Substitutions in a minibinder for an anti-sigma factor antagonist

The target is an anti-sigma factor antagonist from Mycobacteriaceae.

Target sequence: MQSLEVEHEVRGDAILVSVKGDVDSLSVDALNTHLAKARDDALGQSSHLVVVDLSGVTYFGSAALNAVLSCYEDGAADGTVVVLVADQPYVLQPIEITRLDHVLQTHPTVEQALMRNGHDRDGRLTDGDGRTPR

Starting binder sequence: MELSEEEREVKEELREIWKNLKPEDVKEFVKMLKERLEEGKLSEEEVYQEVAEYAFLFITFTDDLSDEEKQEIIELFDEVAEKVLGED

All structures and effects described here come from computational predictions of the binding interface, not from measurements.

In the starting binder, loop residue Leu42 rests against target Tyr59, and Glu50 in helix 3 hydrogen-bonds to target Tyr59 and Ser62. Is it true that p.Leu42Ile with p.Glu50Leu would leave binding unaffected?

Prediction: No, binding would drop. The variant cannot be placed reliably on the target. A leucine side chain cannot accept hydrogen bonds, which may explain the loss, though isoleucine could also contribute. The starting design remains the current lead.

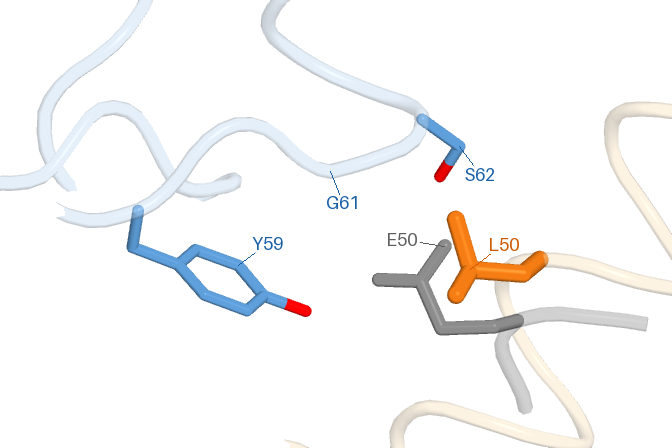
Binder p.Glu50Leu, overlaid on the earlier pose near target Tyr59, Gly61 and Ser62, with the old side chain gray, the new one orange and target residues blue. These views use one predicted model apiece and draw its polar contacts as dashes; the text follows the consensus of the predictions, so the two can differ.

Binder Arg36, in helix 2, also lies against target Tyr59, a hydrogen-bond partner of binder Glu50. Is a variant with p.Arg36Lys and p.Glu50Asn worth pursuing?

Prediction: No, it binds worse, and its position on the target is uncertain. Asparagine is polar but shorter than glutamate and uncharged, so it may struggle to engage both target Tyr59 and Ser62. Neither substitution is kept.

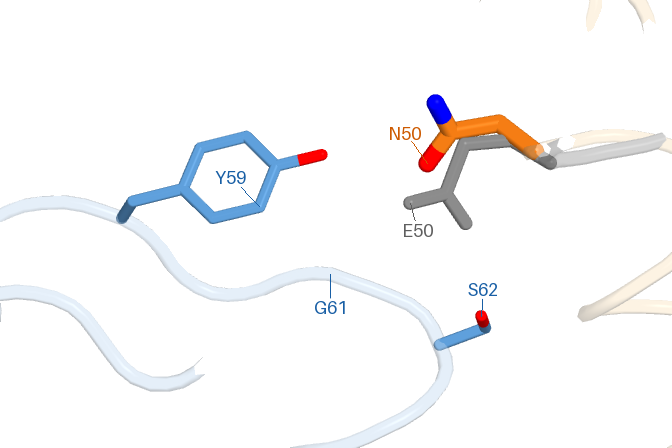
Binder p.Glu50Asn, overlaid on the earlier pose near target Tyr59, Gly61 and Ser62.

Further along helix 3, binder Phe61 touches target Leu69 and Glu73. Is p.Phe61Tyr, combined with p.Glu50Leu at the hydrogen-bonding position, a gain, a loss or a wash?

Prediction: A loss, again without a dependable binding arrangement. Replacing Glu50 is the common thread so far, so the added tyrosine hydroxyl need not be at fault. The current lead stands.

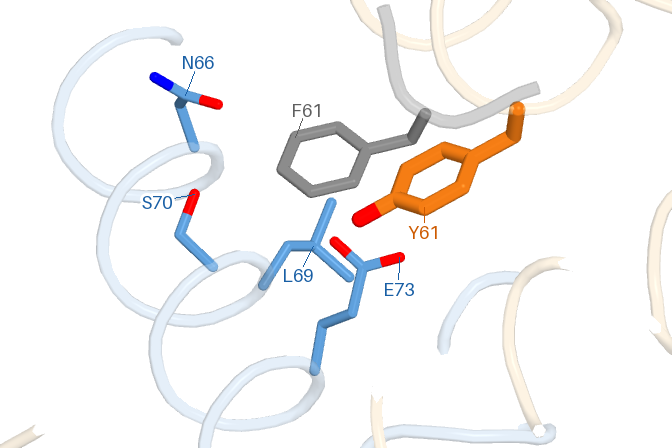
Binder p.Phe61Tyr, overlaid on the earlier pose near target Asn66, Leu69, Ser70 and Glu73.

Binder Lys11, in helix 1, forms a salt bridge with target Glu73, while Leu57 in helix 3 nestles against target Leu65, Asn66 and Leu69. Would binding be unaffected by p.Lys11Val with p.Leu57Asn?

Prediction: No, it would drop, and the modelled docking becomes unreliable. Valine removes the positive charge, and asparagine brings a polar amide to a largely hydrophobic patch. Either could be costly, and both are discarded.

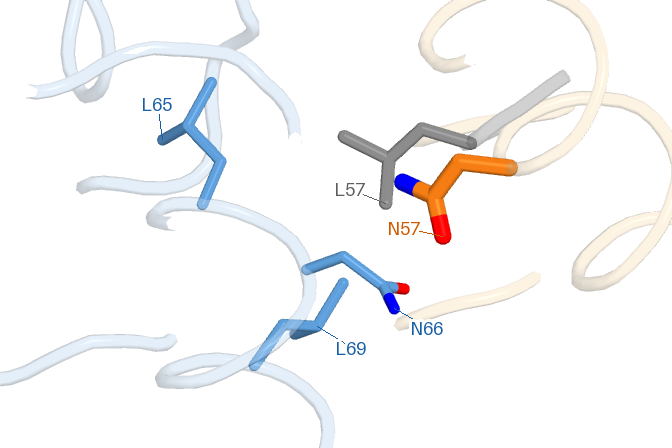
Binder p.Leu57Asn with target Leu65, Asn66 and Leu69.

Binder Glu7, in helix 1, touches target Ala77, whereas Lys70 in helix 4 has no lasting contact with the target. Is the p.Glu7Gln and p.Lys70Glu variant worth pursuing?

Prediction: Yes, it binds better and becomes the current lead. Gln7 keeps the Ala77 contact and also reaches target Glu73, while binder Glu70 stays off the interface. A neutral amide plausibly sits more easily beside the target's acidic Glu73 and Asp74, although the two substitutions cannot be credited separately.

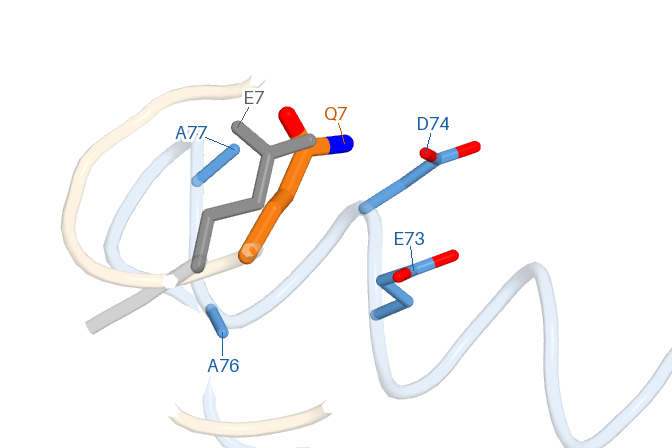
Binder p.Glu7Gln with target Glu73, Asp74, Ala76 and Ala77.

In the current lead, Lys11 still pairs with target Glu73. Binder Arg36 lies against target Tyr59 and Tyr90 and hydrogen-bonds to the backbone of Phe60 and Tyr90. What about p.Lys11Tyr with p.Arg36Ile: gain, loss or wash?

Prediction: A large loss, with no trustworthy placement, so the current lead stays. Tyrosine cannot form the salt bridge, and isoleucine cannot supply arginine's hydrogen bonds. The earlier setback with valine at position 11 casts suspicion on the missing charge there.

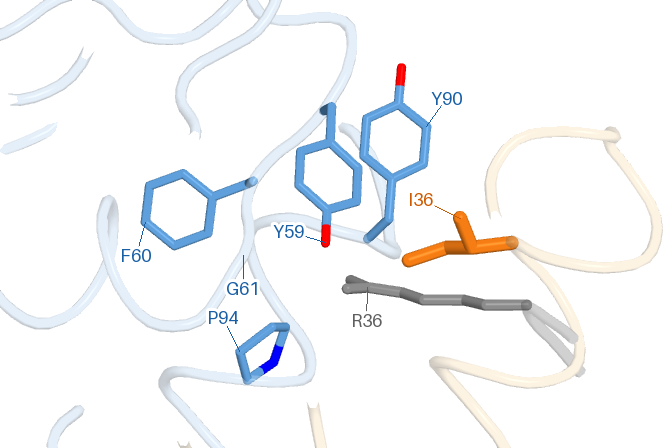
Binder p.Arg36Ile with target Tyr59, Phe60, Gly61, Tyr90 and Pro94.

Binder Glu13, in helix 1, contacts target Val103, and Glu35 in helix 2 has no steady partner on the target. Is it true that p.Glu13Phe with p.Glu35Ser would leave binding unaffected?

Prediction: No, binding would drop, so neither is retained. Phe13 touches target His102 as well as Val103, and Ser35 remains uninvolved. Binder Gln7 gains a hydrogen bond to the backbone of target Glu73, but binder Lys41 loses target Tyr90. These mixed changes offer no clear explanation.

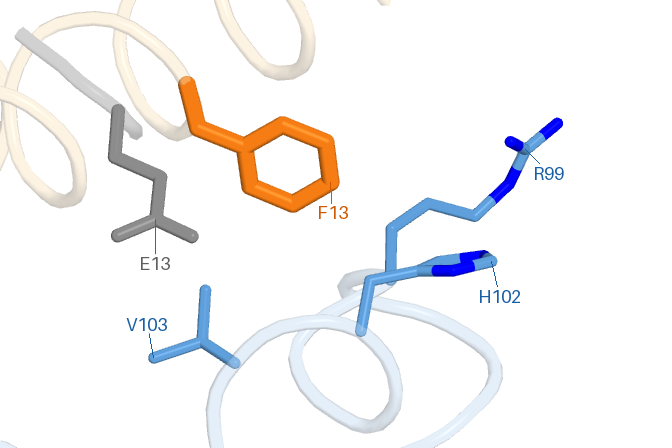
Binder p.Glu13Phe with target Arg99, His102 and Val103.

Binder Val10, in helix 1, sits against target Tyr72 and Glu73, and binder Leu42 against target Tyr59. Is a variant with p.Val10Leu and p.Leu42Phe worth pursuing?

Prediction: No, it binds worse and is set aside. Phe42 keeps Tyr59, but Leu10 trades its partners for target Val103. Binder Leu14 picks up target Leu100, while binder Gln7, Glu13 and Met32 lose target Glu73, Val103 and Gln93, respectively. The bulkier side chains seem to shift how the binder sits.

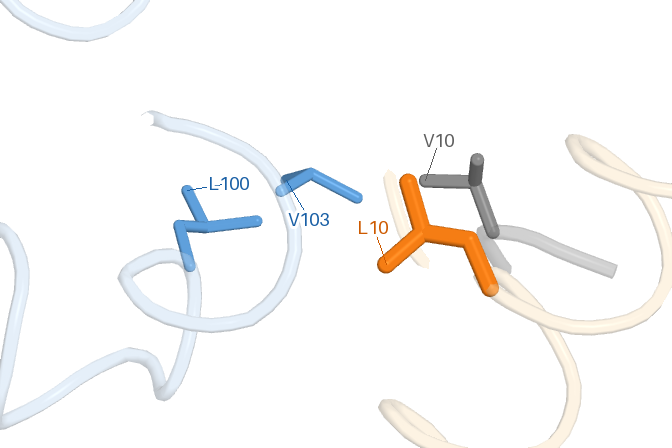
Binder p.Val10Leu with target Leu100 and Val103, the old binder overlaid on the new pose.

Binder Glu13 touches target Val103 in the current lead. A quick check on p.Glu13Gln alone: gain, loss or wash?

Prediction: A gain, and this becomes the current lead. Gln13 only grazes target His102 and Val103. Binder Arg36 gains a hydrogen bond to target Tyr59, and binder Lys41 loses target Tyr90. The benefit belongs to this substitution, and may reflect shedding a charge while staying polar, though the contacts do not establish that.

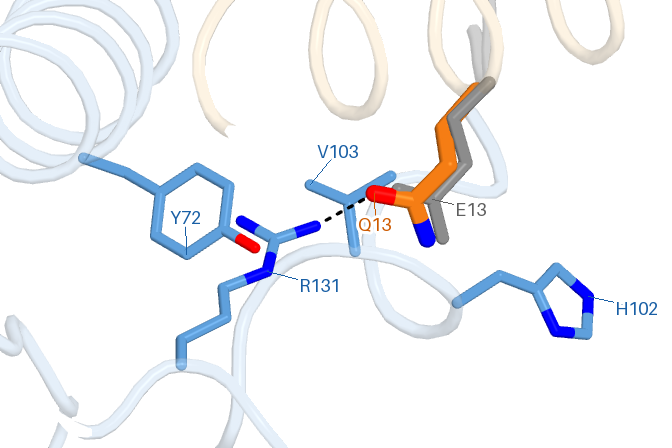
Binder p.Glu13Gln with target Tyr72, His102, Val103 and Arg131.

Met1, at the binder's amino terminus, makes no sustained contact with the target. Would p.Met1Ser leave binding unaffected?

Prediction: No, binding would drop sharply, and Met1 stays. Ser1 makes no steady contact either, yet binder Glu6 loses target Ala76, binder Phe29 loses target Thr98, and the salt bridge from binder Asp25 to target Arg99 disappears. Binder Val10 and Tyr54 gain target Val103 and Ser62, respectively. Nothing local explains this rearrangement.

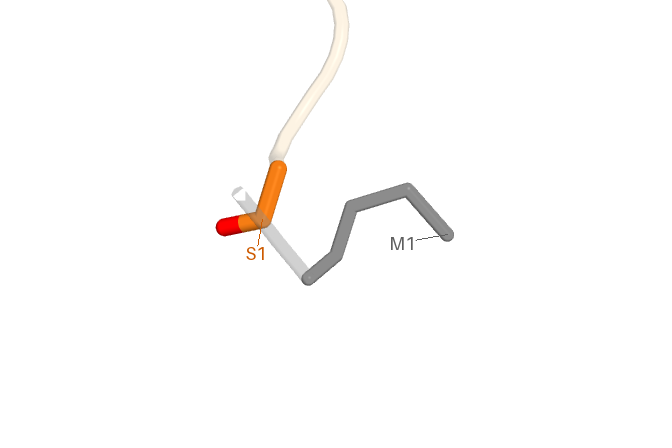
Binder p.Met1Ser, with no target residue close enough to draw.

Binder Lys11 forms its salt bridge with target Glu73, and Asn20, in the loop after helix 1, has no steady target contact. Is the p.Lys11Arg and p.Asn20Asp variant worth pursuing?

Prediction: Yes, it binds better and takes over as the current lead. Arg11 preserves the salt bridge and also lies against Glu73, while Asp20 brushes target Arg99. Binder Ile17 gains a backbone hydrogen bond to Arg99 and binder Trp18 one to the backbone of target Thr98, although the bond from binder Arg36 to target Tyr59 is lost. Both new residues complement nearby target charges, so either may help.

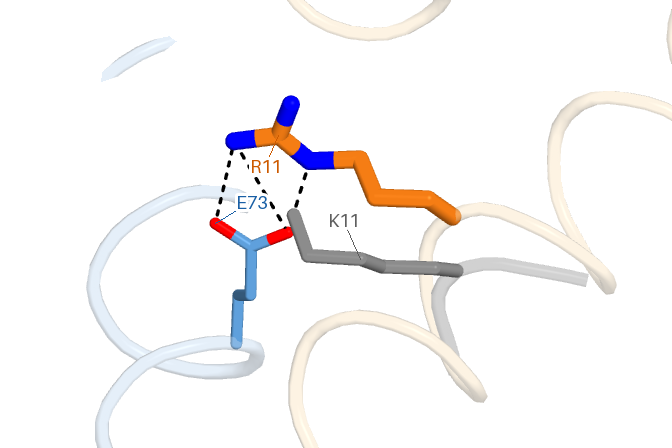
Binder p.Lys11Arg with target Glu73.

Binder loop residue Leu21 touches target Arg99, and Phe29 in helix 2 covers target Ile97 and Thr98. Is p.Leu21Met with p.Phe29Ile a gain, a loss or a wash?

Prediction: A gain, and both enter the current lead. Met21 has no steady target contact, and Ile29 retains only Ile97. The smaller hydrophobic residue at position 29 may let the surfaces settle together, but the reduced contacts do not themselves account for the improvement.

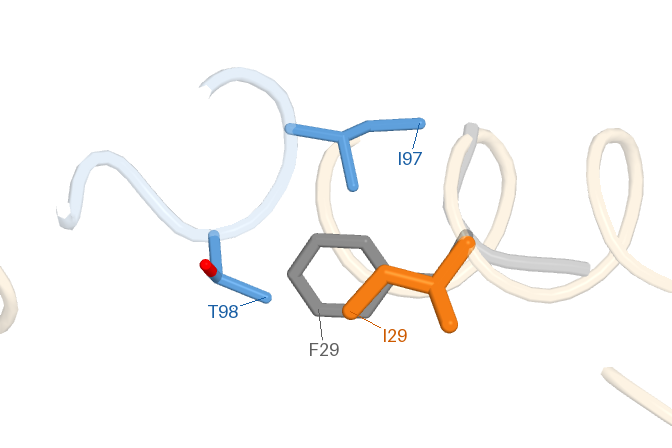
Binder p.Phe29Ile with target Ile97 and Thr98.

Binder Val10 rests on target Tyr72 and Glu73, while Val30 in helix 2 lacks a steady target contact. Is it true that p.Val10Ile with p.Val30Ala would leave binding unaffected?

Prediction: Yes, essentially unaffected, so the current lead is kept. Ile10 holds both contacts and Ala30 adds none. Isoleucine branches next to the backbone as valine does, which may be why it stays in place where leucine did not.

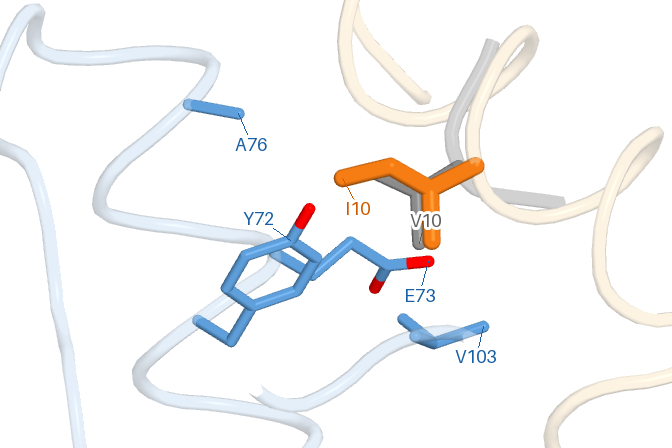
Binder p.Val10Ile with target Tyr72, Glu73, Ala76 and Val103.

Binder Glu50 hydrogen-bonds to target Tyr59 and to both the side chain and backbone of Ser62. Binder Leu57 contacts target Leu65 and Asn66. Is a variant with p.Glu50Met and p.Leu57Ile worth pursuing?

Prediction: No, it binds far worse, cannot be positioned with confidence and is dropped. Methionine offers glutamate's reach without its carboxylate, suggesting that length alone is insufficient. The altered branching at position 57 may add to the cost.

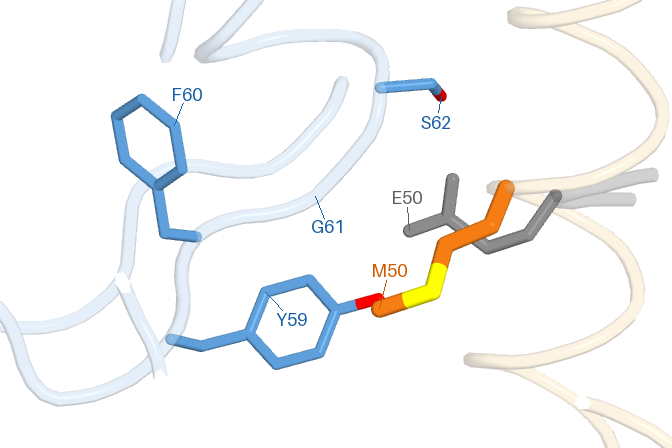
Binder p.Glu50Met, overlaid on the earlier pose near target Tyr59, Phe60, Gly61 and Ser62.

Binder Leu14, in helix 1, meets target Leu69, and Phe58 in helix 3 meets target Thr98. Consider p.Leu14Gln with p.Phe58Leu: gain, loss or wash?

Prediction: A large loss, leaving the current lead in place. Gln14 only skims target Leu69, Glu73 and Val103, and Leu58 loses steady contact altogether. Making one side chain polar and shrinking the other probably weakens the hydrophobic packing between the proteins.

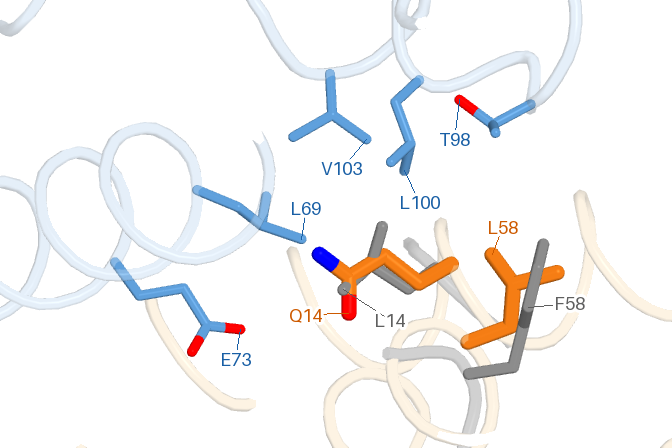
Binder p.Leu14Gln and p.Phe58Leu with target Leu69, Glu73, Thr98, Leu100 and Val103.

Binder Asp25, in helix 2, forms a salt bridge with target Arg99. Would binding be unaffected by p.Asp25Ser?

Prediction: Yes, essentially unaffected, and Asp25 is retained. Ser25 has only glancing contact with Arg99, so the salt bridge appears dispensable. Charge pairs exposed to water often contribute little, which may be the case here.

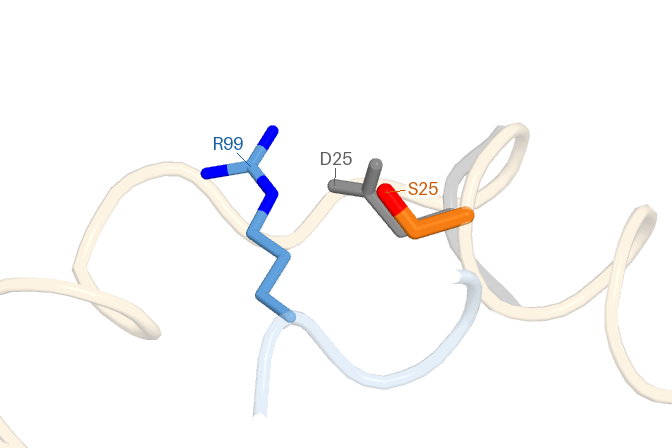
Binder p.Asp25Ser with target Arg99.

Binder Val10 contacts target Tyr72 and Glu73, and binder Arg36 lies against target Tyr59 and Tyr90. Is the p.Val10Ile and p.Arg36Gly variant worth pursuing?

Prediction: Not for binding, which is about unchanged, so the current lead stands. Ile10 again keeps its partners, while Gly36 loses both tyrosines. Arg36 thus seems expendable here, which suggests that the earlier losses involving it owed more to the accompanying substitutions at positions 50 and 11.

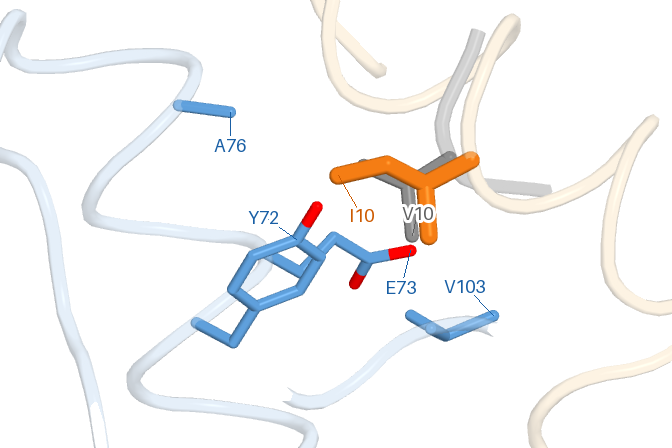
Binder p.Val10Ile with target Tyr72, Glu73, Ala76 and Val103.

Binder Ile74, in helix 4, has no persistent contact with the target. Is p.Ile74Leu a gain, a loss or a wash?

Prediction: A wash, and it is not adopted. Leu74 also stays off the interface, and exchanging similar hydrophobic residues there presumably leaves the binding face undisturbed.

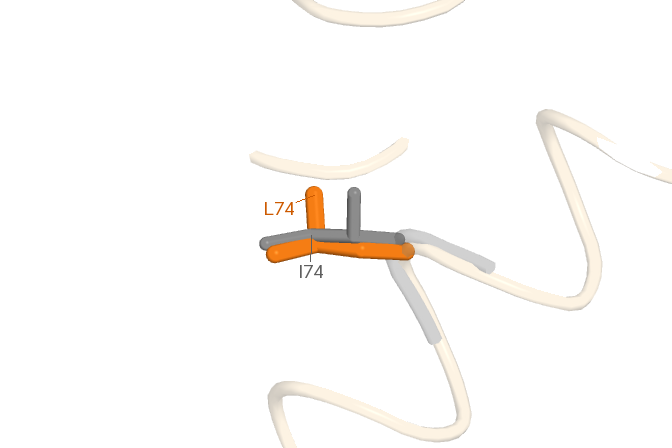
Binder p.Ile74Leu, with no target residue close enough to draw.

Binder Asp25 pairs with target Arg99, and binder Glu50 hydrogen-bonds to target Tyr59 and Ser62. Is it true that p.Asp25Thr with p.Glu50Asn would leave binding unaffected?

Prediction: No, binding would drop steeply, and neither is kept. Asn50 still bonds to Tyr59 but no longer to Ser62. Thr25 just grazes target Ile97, and binder Ile17 loses its backbone hydrogen bond to Arg99. Since serine was tolerated at position 25, the lost Ser62 bonds are the likelier cause, though threonine may disturb its surroundings too.

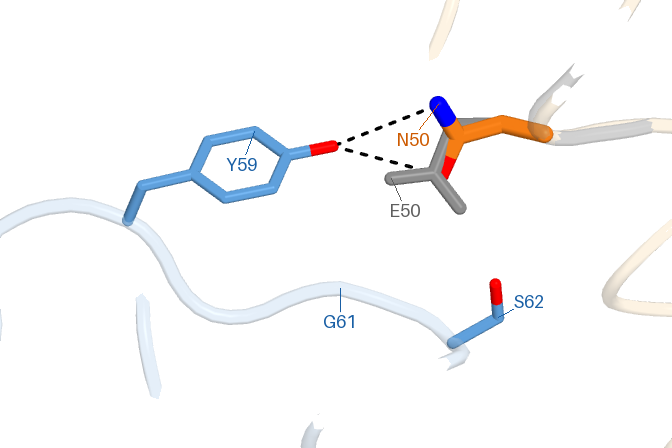
Binder p.Glu50Asn with target Tyr59, Gly61 and Ser62.

The best design overall carries p.Glu7Gln, p.Lys11Arg, p.Glu13Gln, p.Asn20Asp, p.Leu21Met, p.Phe29Ile and p.Lys70Glu. It is predicted to bind far better than the starting design, with a confidently modelled interface.

Final binder sequence: MELSEEQREVREQLREIWKDMKPEDVKEIVKMLKERLEEGKLSEEEVYQEVAEYAFLFITFTDDLSDEEEQEIIELFDEVAEKVLGED

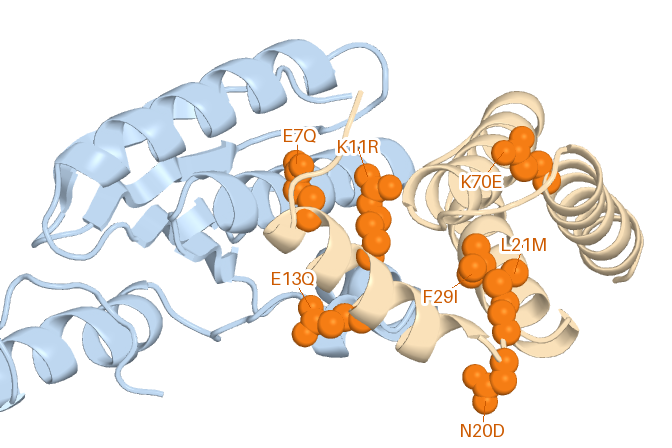
The final complex, with the target pale blue, the binder pale orange and side chains that differ from the start shown as orange spheres.

Against this target, the predictions favor glutamate at binder position 50, facing target Tyr59 and Ser62, and a positive residue at position 11, facing target Glu73, with arginine in the best design. Every variant that removed either feature fared worse, although each carried a second substitution. They also favor hydrophobic contact from binder Leu14, Leu57, Phe58 and Phe61 across target Leu65, Leu69 and Thr98, with valine or isoleucine at position 10 against target Tyr72 and isoleucine at position 29 against target Ile97.

Around these contacts, the predictions favor glutamine at binder position 13 and, less certainly, at position 7, near the target's acidic residues. In the best design, binder Ile17 and Trp18 hydrogen-bond to the target at Arg99 and Thr98, while the side chains of binder Asp25 and Arg36 each appear dispensable. The predictions argue against polar residues at positions 14 and 57, a smaller residue at 58, the bulkier pair of Leu10 and Phe42, phenylalanine at 13 together with serine at 35, and assuming that a residue away from the interface, such as Met1, can be changed freely.